Student: The target is an FeS cluster biogenesis domain-containing protein from the Bacteroidota/Chlorobiota group.

Target sequence: MNKFLPLEITSLALQEIKNIKQNKGIPAEYALRIGIRGGGCSASYLIGFDKPKPSDETYEIEDLQILIDKKHLMYLIDLQVDFEETSEGRGFTFTKKTK

Starting nanobody, numbered sequentially along the chain: EVQLLESGGGEVQPGGSLRLSCAASGFTFSNYSMSWYRQAPGKQREWVSTIGYSGYTIYAESVKGRFTISRDNAKNTLYLQMSSLRAEDTAVYYCAKAQDEGIIPLNPGDYDYWGQGTLVTVKP

In silico complex, binder last:
């Protein structure tokens, strides 16, 4: 029974994450961490590879394991993770979906 | 305060070798992933290699097999051993500190401190 991931990762972002993990040789015990750095108005999102911790909820999408610290879960609901390639650089972006 | 100071750059013939060092201070060095980046004249800064806090290493395809990243946590020092150098390796080399403990950043903006760089020139 799969847990429901509280956020969306676009197909482009997911492909790029998989390519990075494979091409950079990231060890198999590392999974994708999506989380929050700081607090209040200075809070920002982070994305990186990390090892599982006891405080994590673990999710899976297309064989990619995703780690979210339980204390961050409520702040990540309805987040969309996308990937951008512009003349200014390459990077992952974070947008809250509005309804 | 966090400081990163690169050294070991210089002029070398093609096929030669150099060893770069990055002396770190002002943070618990052993807790953070560290990276080397480089910037050739007129080009954007380019990722070269990363060493994790646990010692695992990863490399850009263009340097794989020729460069070796390492760290000495007792000396708070990051190293890059470069061999089989080519003209395209000419650049200013920077060391960079990951912002978050234990994480391998996916975004370049998640490196919060950078050194001033050391120049490597591979003669044509």
């Amino acid at each position: 029974m799969n847990k429901f991931l509280p956020l969306e990762i676009t197909s482009l972002a997911l492909q790029e994450i998989k390519n990075i993990k494979q091409n950079k040789g990231i060890p198999a015990e590392y999974a994708l961490r999506i989380g929050i750095r700081g607090g209040g108005c200075s809070a920002s999102y982070l994305i990186g590879f990390d090892k599982p911790k006891p405080s994590d909820e673990t999710y899976e999408i297309e064989d990619l394991q995703i780690l979210i610290d339980k204390k961050h879960l409520m702040y990540l609901i309805d987040l969309q993770v996308d990937f951008e390639e512009t003349s200014e650089g390459r990077g992952f972006t974070f947008t809250k979906k509005t309804k | 305060e966090v400081q990163l100071l690169e050294s070991g750059g210089g002029e070398v013939q093609p096929g030669g070798s150099l060893r770069l060092s990055c002396a770190a201070s002002g943070f618990t060095f052993s807790n953070y992933s560290m990276s080397w980046y480089r910037q050739a004249p007129g080009k954007q800064r380019e990722w070269v290699s990363t060493i994790g806090y646990s010692g695992y290493t990863i490399y850009a395809e263009s340097v794989k097999g020729r460069f070796t990243i390492s760290r000495d946590n007792a000396k708070n020092t990051l190293y890059l051993q470069m061999s089989s150098l080519r003209a395209e390796d000419t650049a200013v080399y920077y060391c960079a500190k990951a912002q978050d403990e234990g994480i391998i950043p996916l975004n370049p903006g998640d490196y919060d401190y950078w050194g001033q760089g050391t120049l490597v020139t591979v003669k044509p």

Tutor: Every structure and change in binding discussed here is a prediction rather than a measurement.

Student: What does Y56F do in the binder's CDR2?

Tutor: The predicted effect is positive, and the edit is carried forward. Y56 rests against target P27 and Y30, while F56 keeps only the Y30 contact. Removing the hydroxyl leaves a less polar ring, which may suit this patch of proline and aromatic surface.

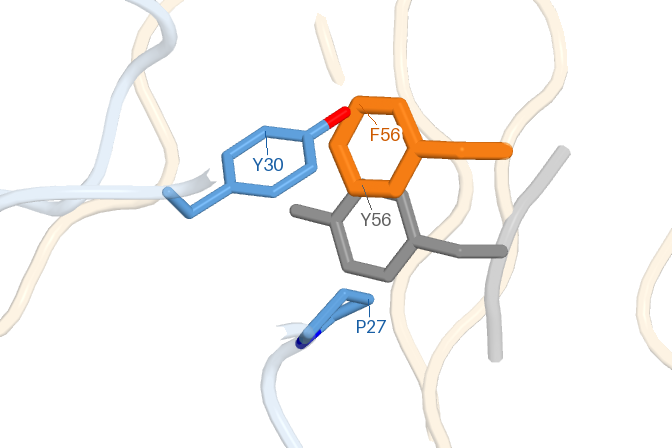
Y56F near target P27 and Y30, with the old side chain gray, the new one orange and target residues blue. Only one of the repeated predictions is pictured each time, with dashes for its possible hydrogen bonds; the discussion ignores those that don't recur across predictions.

Student: What about P105L, in CDR3?

Tutor: Predicted binding is weaker than for the best design so far. Proline grazes target K24, I47 and G48, and leucine only skims R37, L46, I47 and G48. The larger side chain gains no firm contact, while binder I103 loses its packing against target L46.

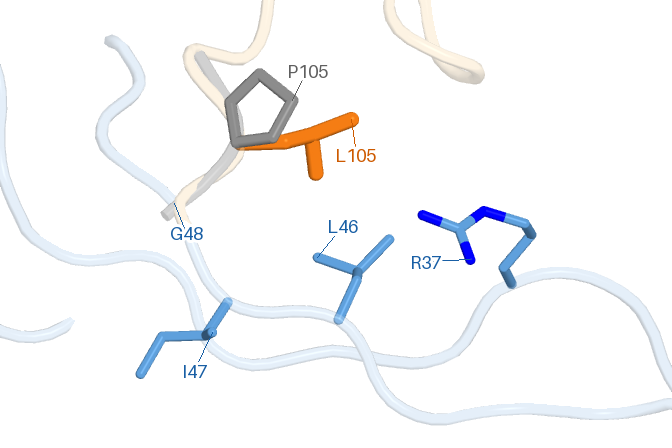
P105L beside target R37, L46, I47 and G48.

Student: And P105R at the same position?

Tutor: This design is expected to be a much weaker binder, so P105 stays. The arginine cannot be placed reliably, leaving no contacts to compare. Since both replacements do worse, proline's rigid backbone may help shape the loop.

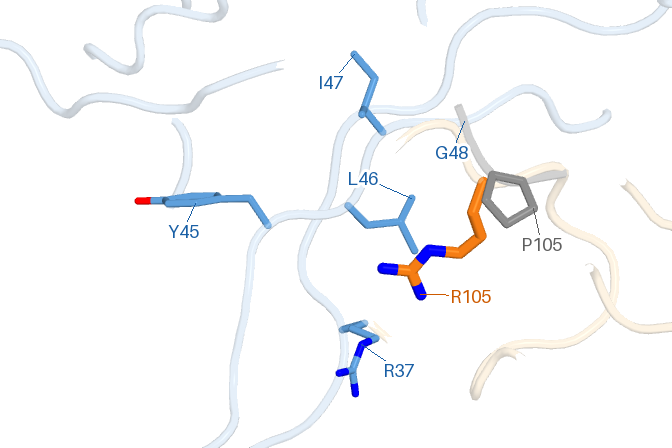
P105R with target R37 and Y45 through G48.

Student: How does I103Y fare, also in CDR3?

Tutor: Its predicted effect is negative. Isoleucine lies against target L46 and G48, and tyrosine keeps both while adding I47. However, binder N107 loses contact with target G91, so fitting in the ring may disturb the loop further along.

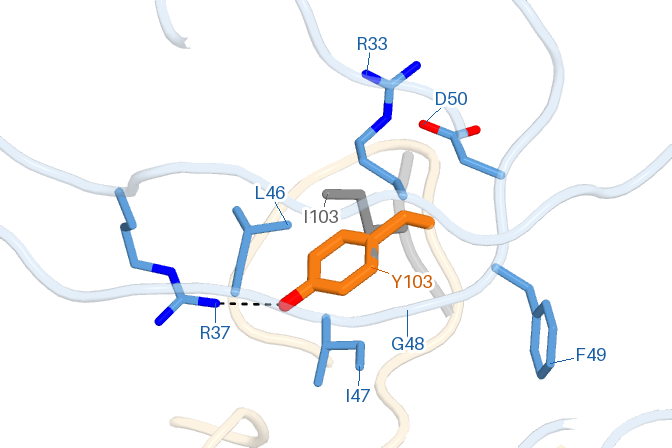
I103Y among target residues including L46, I47 and G48.

Student: What happens with F56Y+I103L?

Tutor: Predicted binding is weaker. The restored tyrosine touches target P27 in place of Y30. At binder position 103, leucine keeps target G48 but trades hydrophobic L46 for charged R33 and D50. Undoing Y56F probably contributes to the loss, so leucine's own effect is unclear.

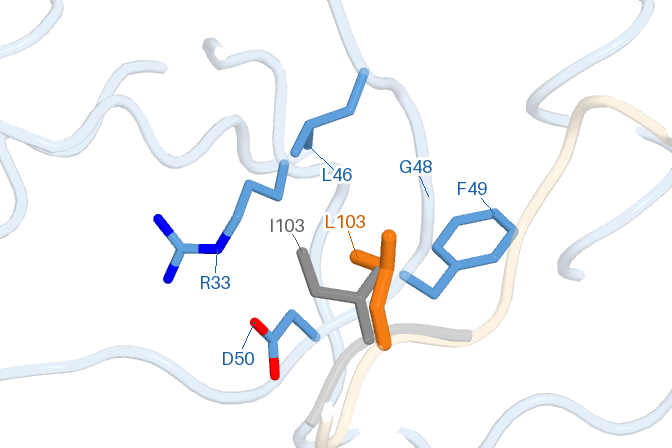
I103L near target R33, L46, G48 and D50.

Student: And F56I+Q99L, spanning CDR2 and CDR3?

Tutor: The pair is expected to give a weaker binder. I56 meets target P27 instead of Y30, and L99 lies against target R37 as glutamine does. Losing the aromatic ring could matter, as could losing a polar group beside arginine, but the two cannot be separated.

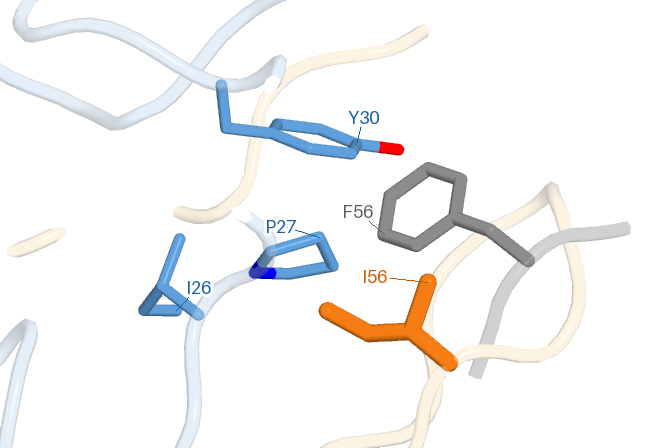
F56I beside target I26, P27 and Y30.

Student: What does reversing a CDR3 charge with D110K do?

Tutor: The predicted effect is strongly negative. D110 forms a salt bridge with target R37, whereas the lysine's placement is too uncertain to describe. Repulsion between two positive side chains is plausible, though only an inference.

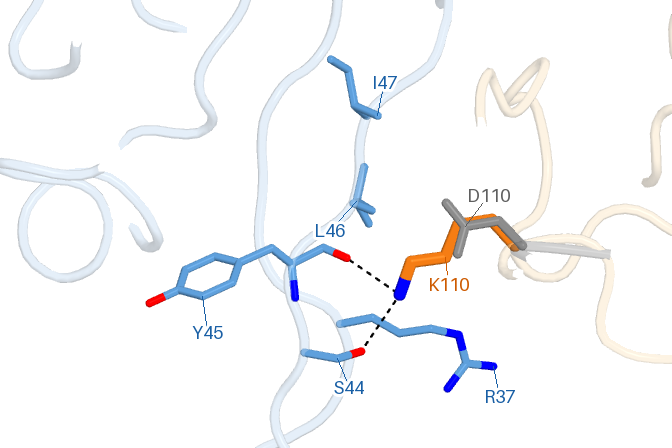
D110K with target R37 and S44 through I47.

Student: How about shortening a CDR3 side chain with I104V?

Tutor: Predicted binding is essentially unchanged, and I104 stays. Valine keeps the backbone hydrogen bond to target F49 but gives up packing against Y30 and F49. Binder D100 also stops packing against target R37. Those losses seem tolerable, perhaps because the backbones still pair.

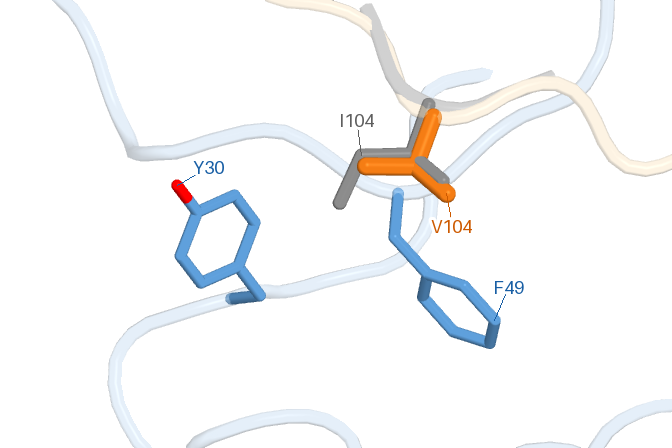
I104V next to target Y30 and F49.

Student: What comes of D110E?

Tutor: It is expected to be a weaker binder. Glutamate has the same charge but loses the salt bridge to target R37, instead touching L46 and hydrogen bonding to the backbone of I47. Negative charge alone is therefore not enough, and aspartate's shorter reach may matter.

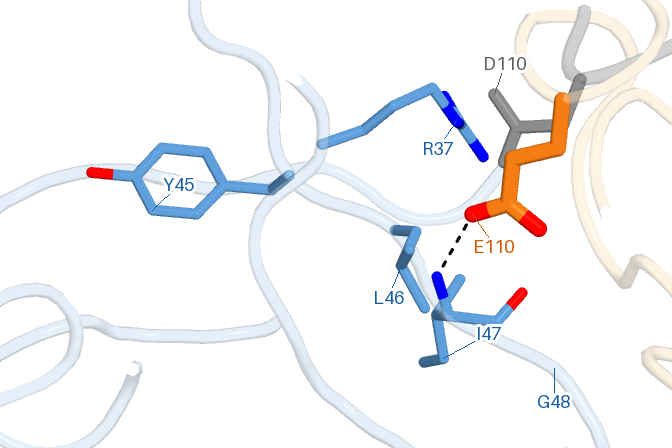
D110E near target R37, L46 and I47.

Student: Back in CDR2, what does I58S do?

Tutor: Predicted binding is stronger, so I58S joins Y56F in the best design so far. Isoleucine leans on target I26, whereas serine sits against K24 and hydrogen bonds to its backbone. A small hydroxyl side chain may suit that accessible backbone better.

Other contacts shift too. Binder S54 gains a hydrogen bond to target Y30 and binder I104 reaches target I26, while binder F56 and N107 lose their packing against target Y30 and G91, respectively.

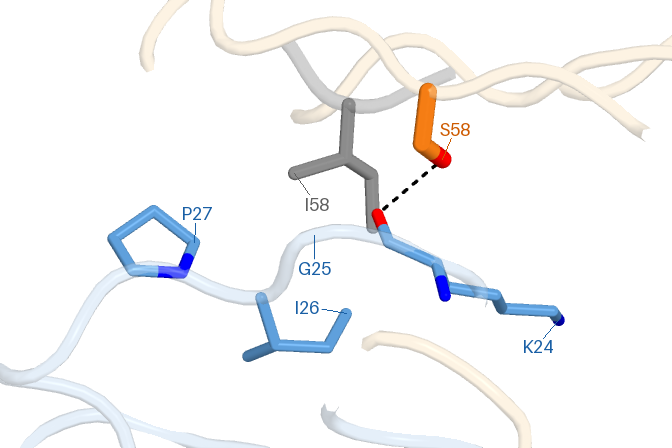
I58S beside target K24, G25, I26 and P27.

Student: What about D110N in that design?

Tutor: The predicted effect is negative. The neutral amide exchanges the salt bridge with target R37 for contact with L46 and hydrogen bonds to the backbones of Y45 and I47. Binder N107 gains contact with target I47, but binder S54 and S58 lose their new hydrogen bonds. The local gains apparently do not cover the losses.

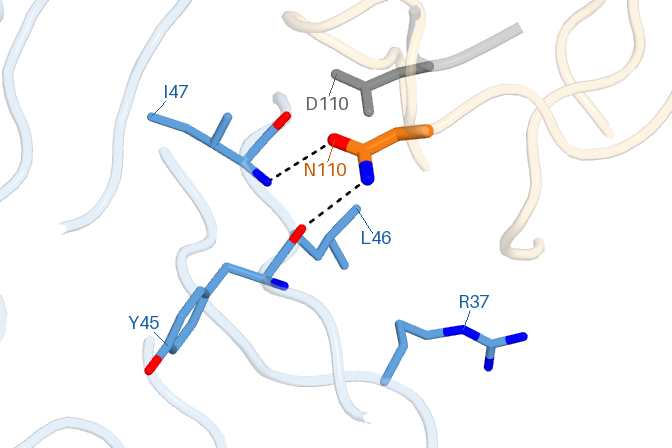
D110N with target R37, Y45, L46 and I47.

Student: How does I104Y compare?

Tutor: Predicted binding is much weaker. Tyrosine retains the backbone bond to target F49 and the packing against I26 and F49, but loses Y30. Binder Y53 gains a hydrogen bond to target Y30, while binder S58 loses its bond to target K24. Since valine is tolerated, the ring may be too bulky for this spot.

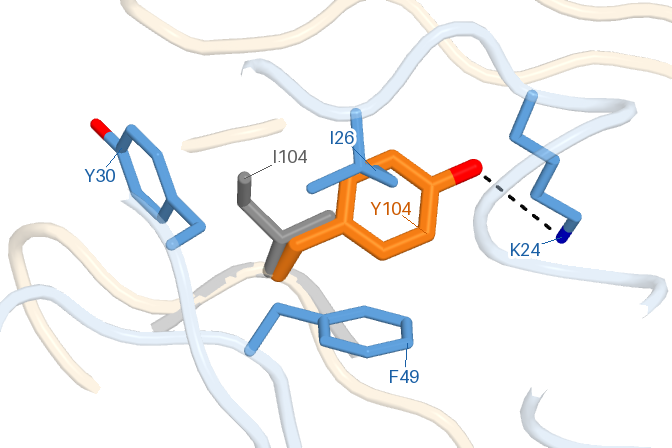
I104Y among target K24, I26, Y30 and F49.

Student: And I104W+P105Y together?

Tutor: That design is expected to be a far weaker binder. In the best design so far, I104 nestles against target I26, Y30 and F49, and the backbone of P105 hydrogen bonds to target K24. Neither replacement has a dependable modelled position. Crowding and loss of proline's rigidity would both fit the earlier single edits.

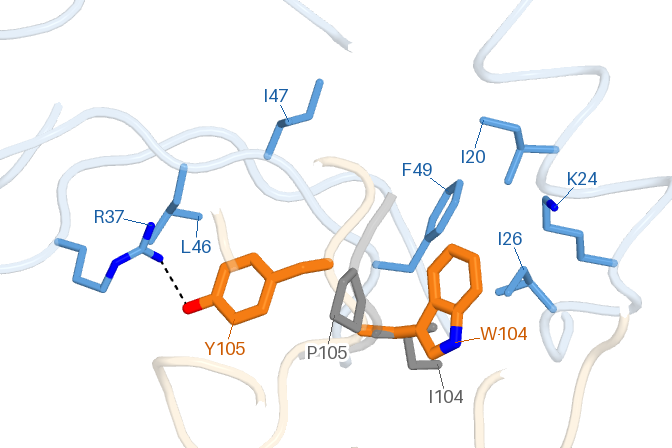
I104W+P105Y with target residues including K24, I26, I47 and F49.

Student: What does G52A do in CDR2?

Tutor: It has a positive predicted effect and is carried forward. Neither glycine nor alanine makes a lasting contact with the target. Elsewhere, binder Y53 gains a hydrogen bond to target D50, and binder D110 loses its salt bridge to target R37. Alanine may restrict the flexibility of CDR2, but the contacts alone do not explain the gain.

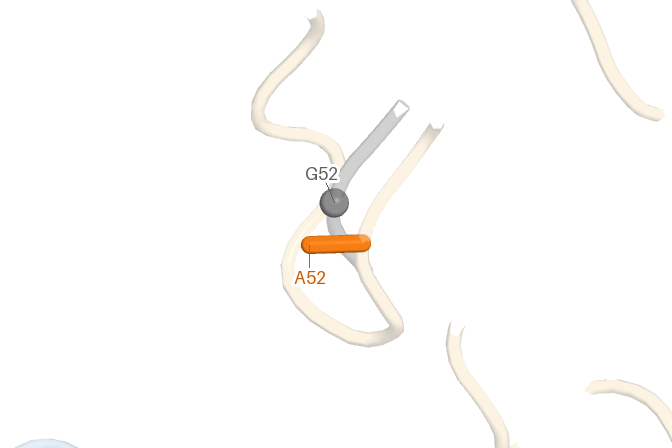
G52A, with no target residue close enough to draw.

Student: What about N107D+D110P in CDR3?

Tutor: Predicted binding is far weaker. Binder position 107 goes from brushing target G91 and F92 to brushing I20 and K24, and position 110 shifts its faint contact from target I47 to R37. Binder L106 gains target L32. These changes explain little, although a new charge or proline's backbone constraint could alter the loop.

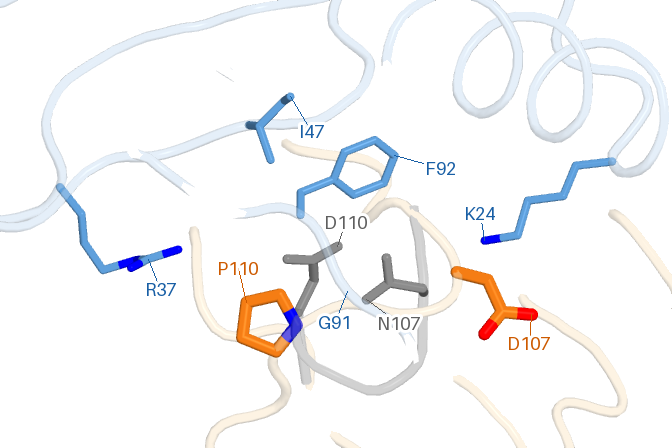
N107D+D110P near target K24, R37, I47, G91 and F92.

Student: And P108R in the same loop?

Tutor: The predicted effect is about neutral, so P108 stays. Neither residue engages the target consistently, though binder L106 picks up contact with target L32. Lying outside the contact surface may be what lets this position accept arginine when position 105 does not.

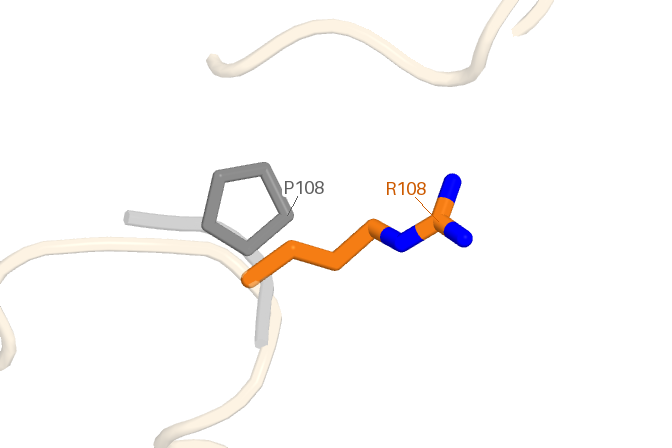
P108R, with no target residue within drawing range.

Student: What does D110N do now that G52A is present?

Tutor: Here the predicted effect is large and negative. D110 only grazes target I47, while asparagine again touches L46 and bonds to the Y45 and I47 backbones. Binder L106 gains a backbone bond to target I47, and binder N107 gains contact with I47 and a bond to the backbone of target F92.

Meanwhile, hydrogen bonds from binder Y53 to target D50 and from binder P105 to target K24 disappear. The R37 salt bridge is already absent before this edit, so aspartate's value may lie partly in how it positions CDR3.

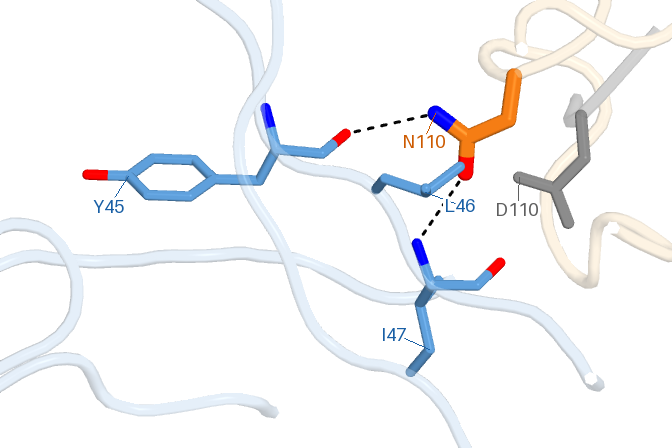
D110N beside target Y45, L46 and I47.

Student: How does Q99W+N107V fare in CDR3?

Tutor: It is expected to be a much weaker binder. Tryptophan lies against target R37 as glutamine does, and valine packs against target F92, which asparagine only skims. Binder I103 loses contact with target D50. Both edits replace polar amides with hydrophobic groups, but the contacts do not show which is responsible.

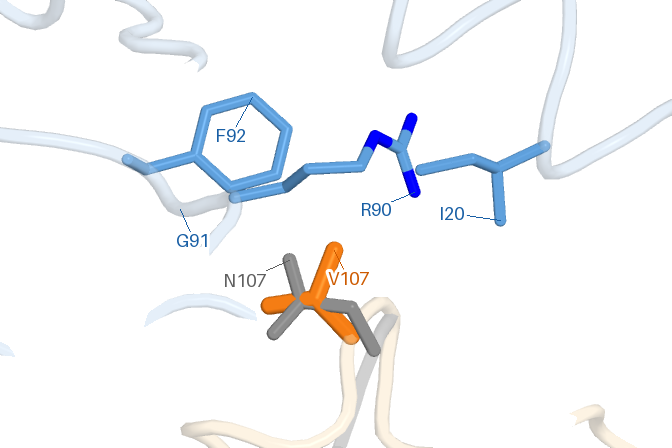
N107V near target I20, R90, G91 and F92.

Student: What about S33A+S54D, in CDR1 and CDR2?

Tutor: Predicted binding is stronger, and both edits are kept. D54 preserves serine's hydrogen bond to target Y30 and adds a salt bridge to K51. Binder position 33 has no stable target contact before or after. Binder Y53 loses its bond to target D50, and binder I103 its contact with target R33. The new charge pair is a plausible cause, but neither edit is tested alone.

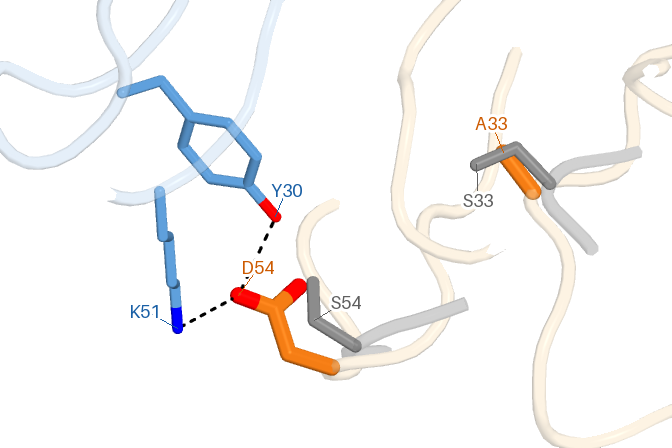
S33A+S54D with target Y30 and K51.

Student: Which design is best overall?

Tutor: The one carrying S33A+G52A+S54D+Y56F+I58S. It is expected to be a much stronger binder than the start, and its interface is modelled with confidence.

Its sequence is: EVQLLESGGGEVQPGGSLRLSCAASGFTFSNYAMSWYRQAPGKQREWVSTIAYDGFTSYAESVKGRFTISRDNAKNTLYLQMSSLRAEDTAVYYCAKAQDEGIIPLNPGDYDYWGQGTLVTVKP

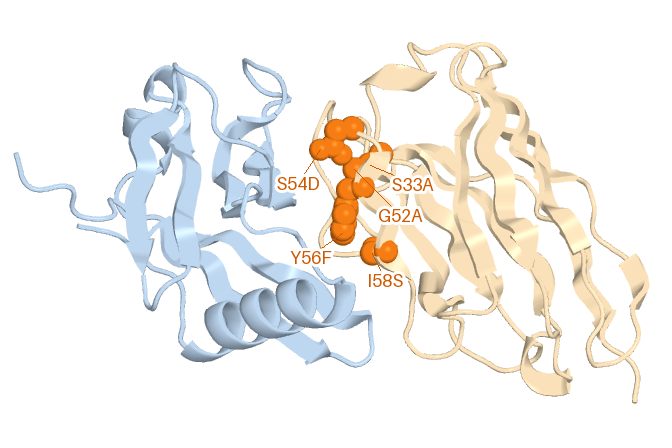
The whole final complex, with the target pale blue, the binder pale orange and side chains that differ from the start as orange spheres.

Student: What does this target want from a binder?

Tutor: The predictions favor a hydrophobic stretch of CDR3 laid along the target strand from L46 to D50. Binder I103 covers target L46, G48 and D50. Binder I104 pairs with the backbone of target F49 and touches I26 and Y30, with valine also tolerated. Binder L106, never varied, sits against target I20, I47, F49 and F92. Beside this stretch, polar Q99 and acidic D100 of the binder meet target R37, and proline at binder position 105 and aspartate at 110 are preferred to every replacement tried.

In CDR2, the predictions favor alanine at 52, phenylalanine at 56 over target G25, I26 and P27, and a small polar serine at 58 against target K24, which binder framework W47 also touches. Aspartate at 54, introduced together with alanine at 33, complements target Y30 and K51.

They disfavor large aromatic side chains at binder positions 103 and 104, and even conservative replacements at 110, where extra local contacts come with weaker predicted binding.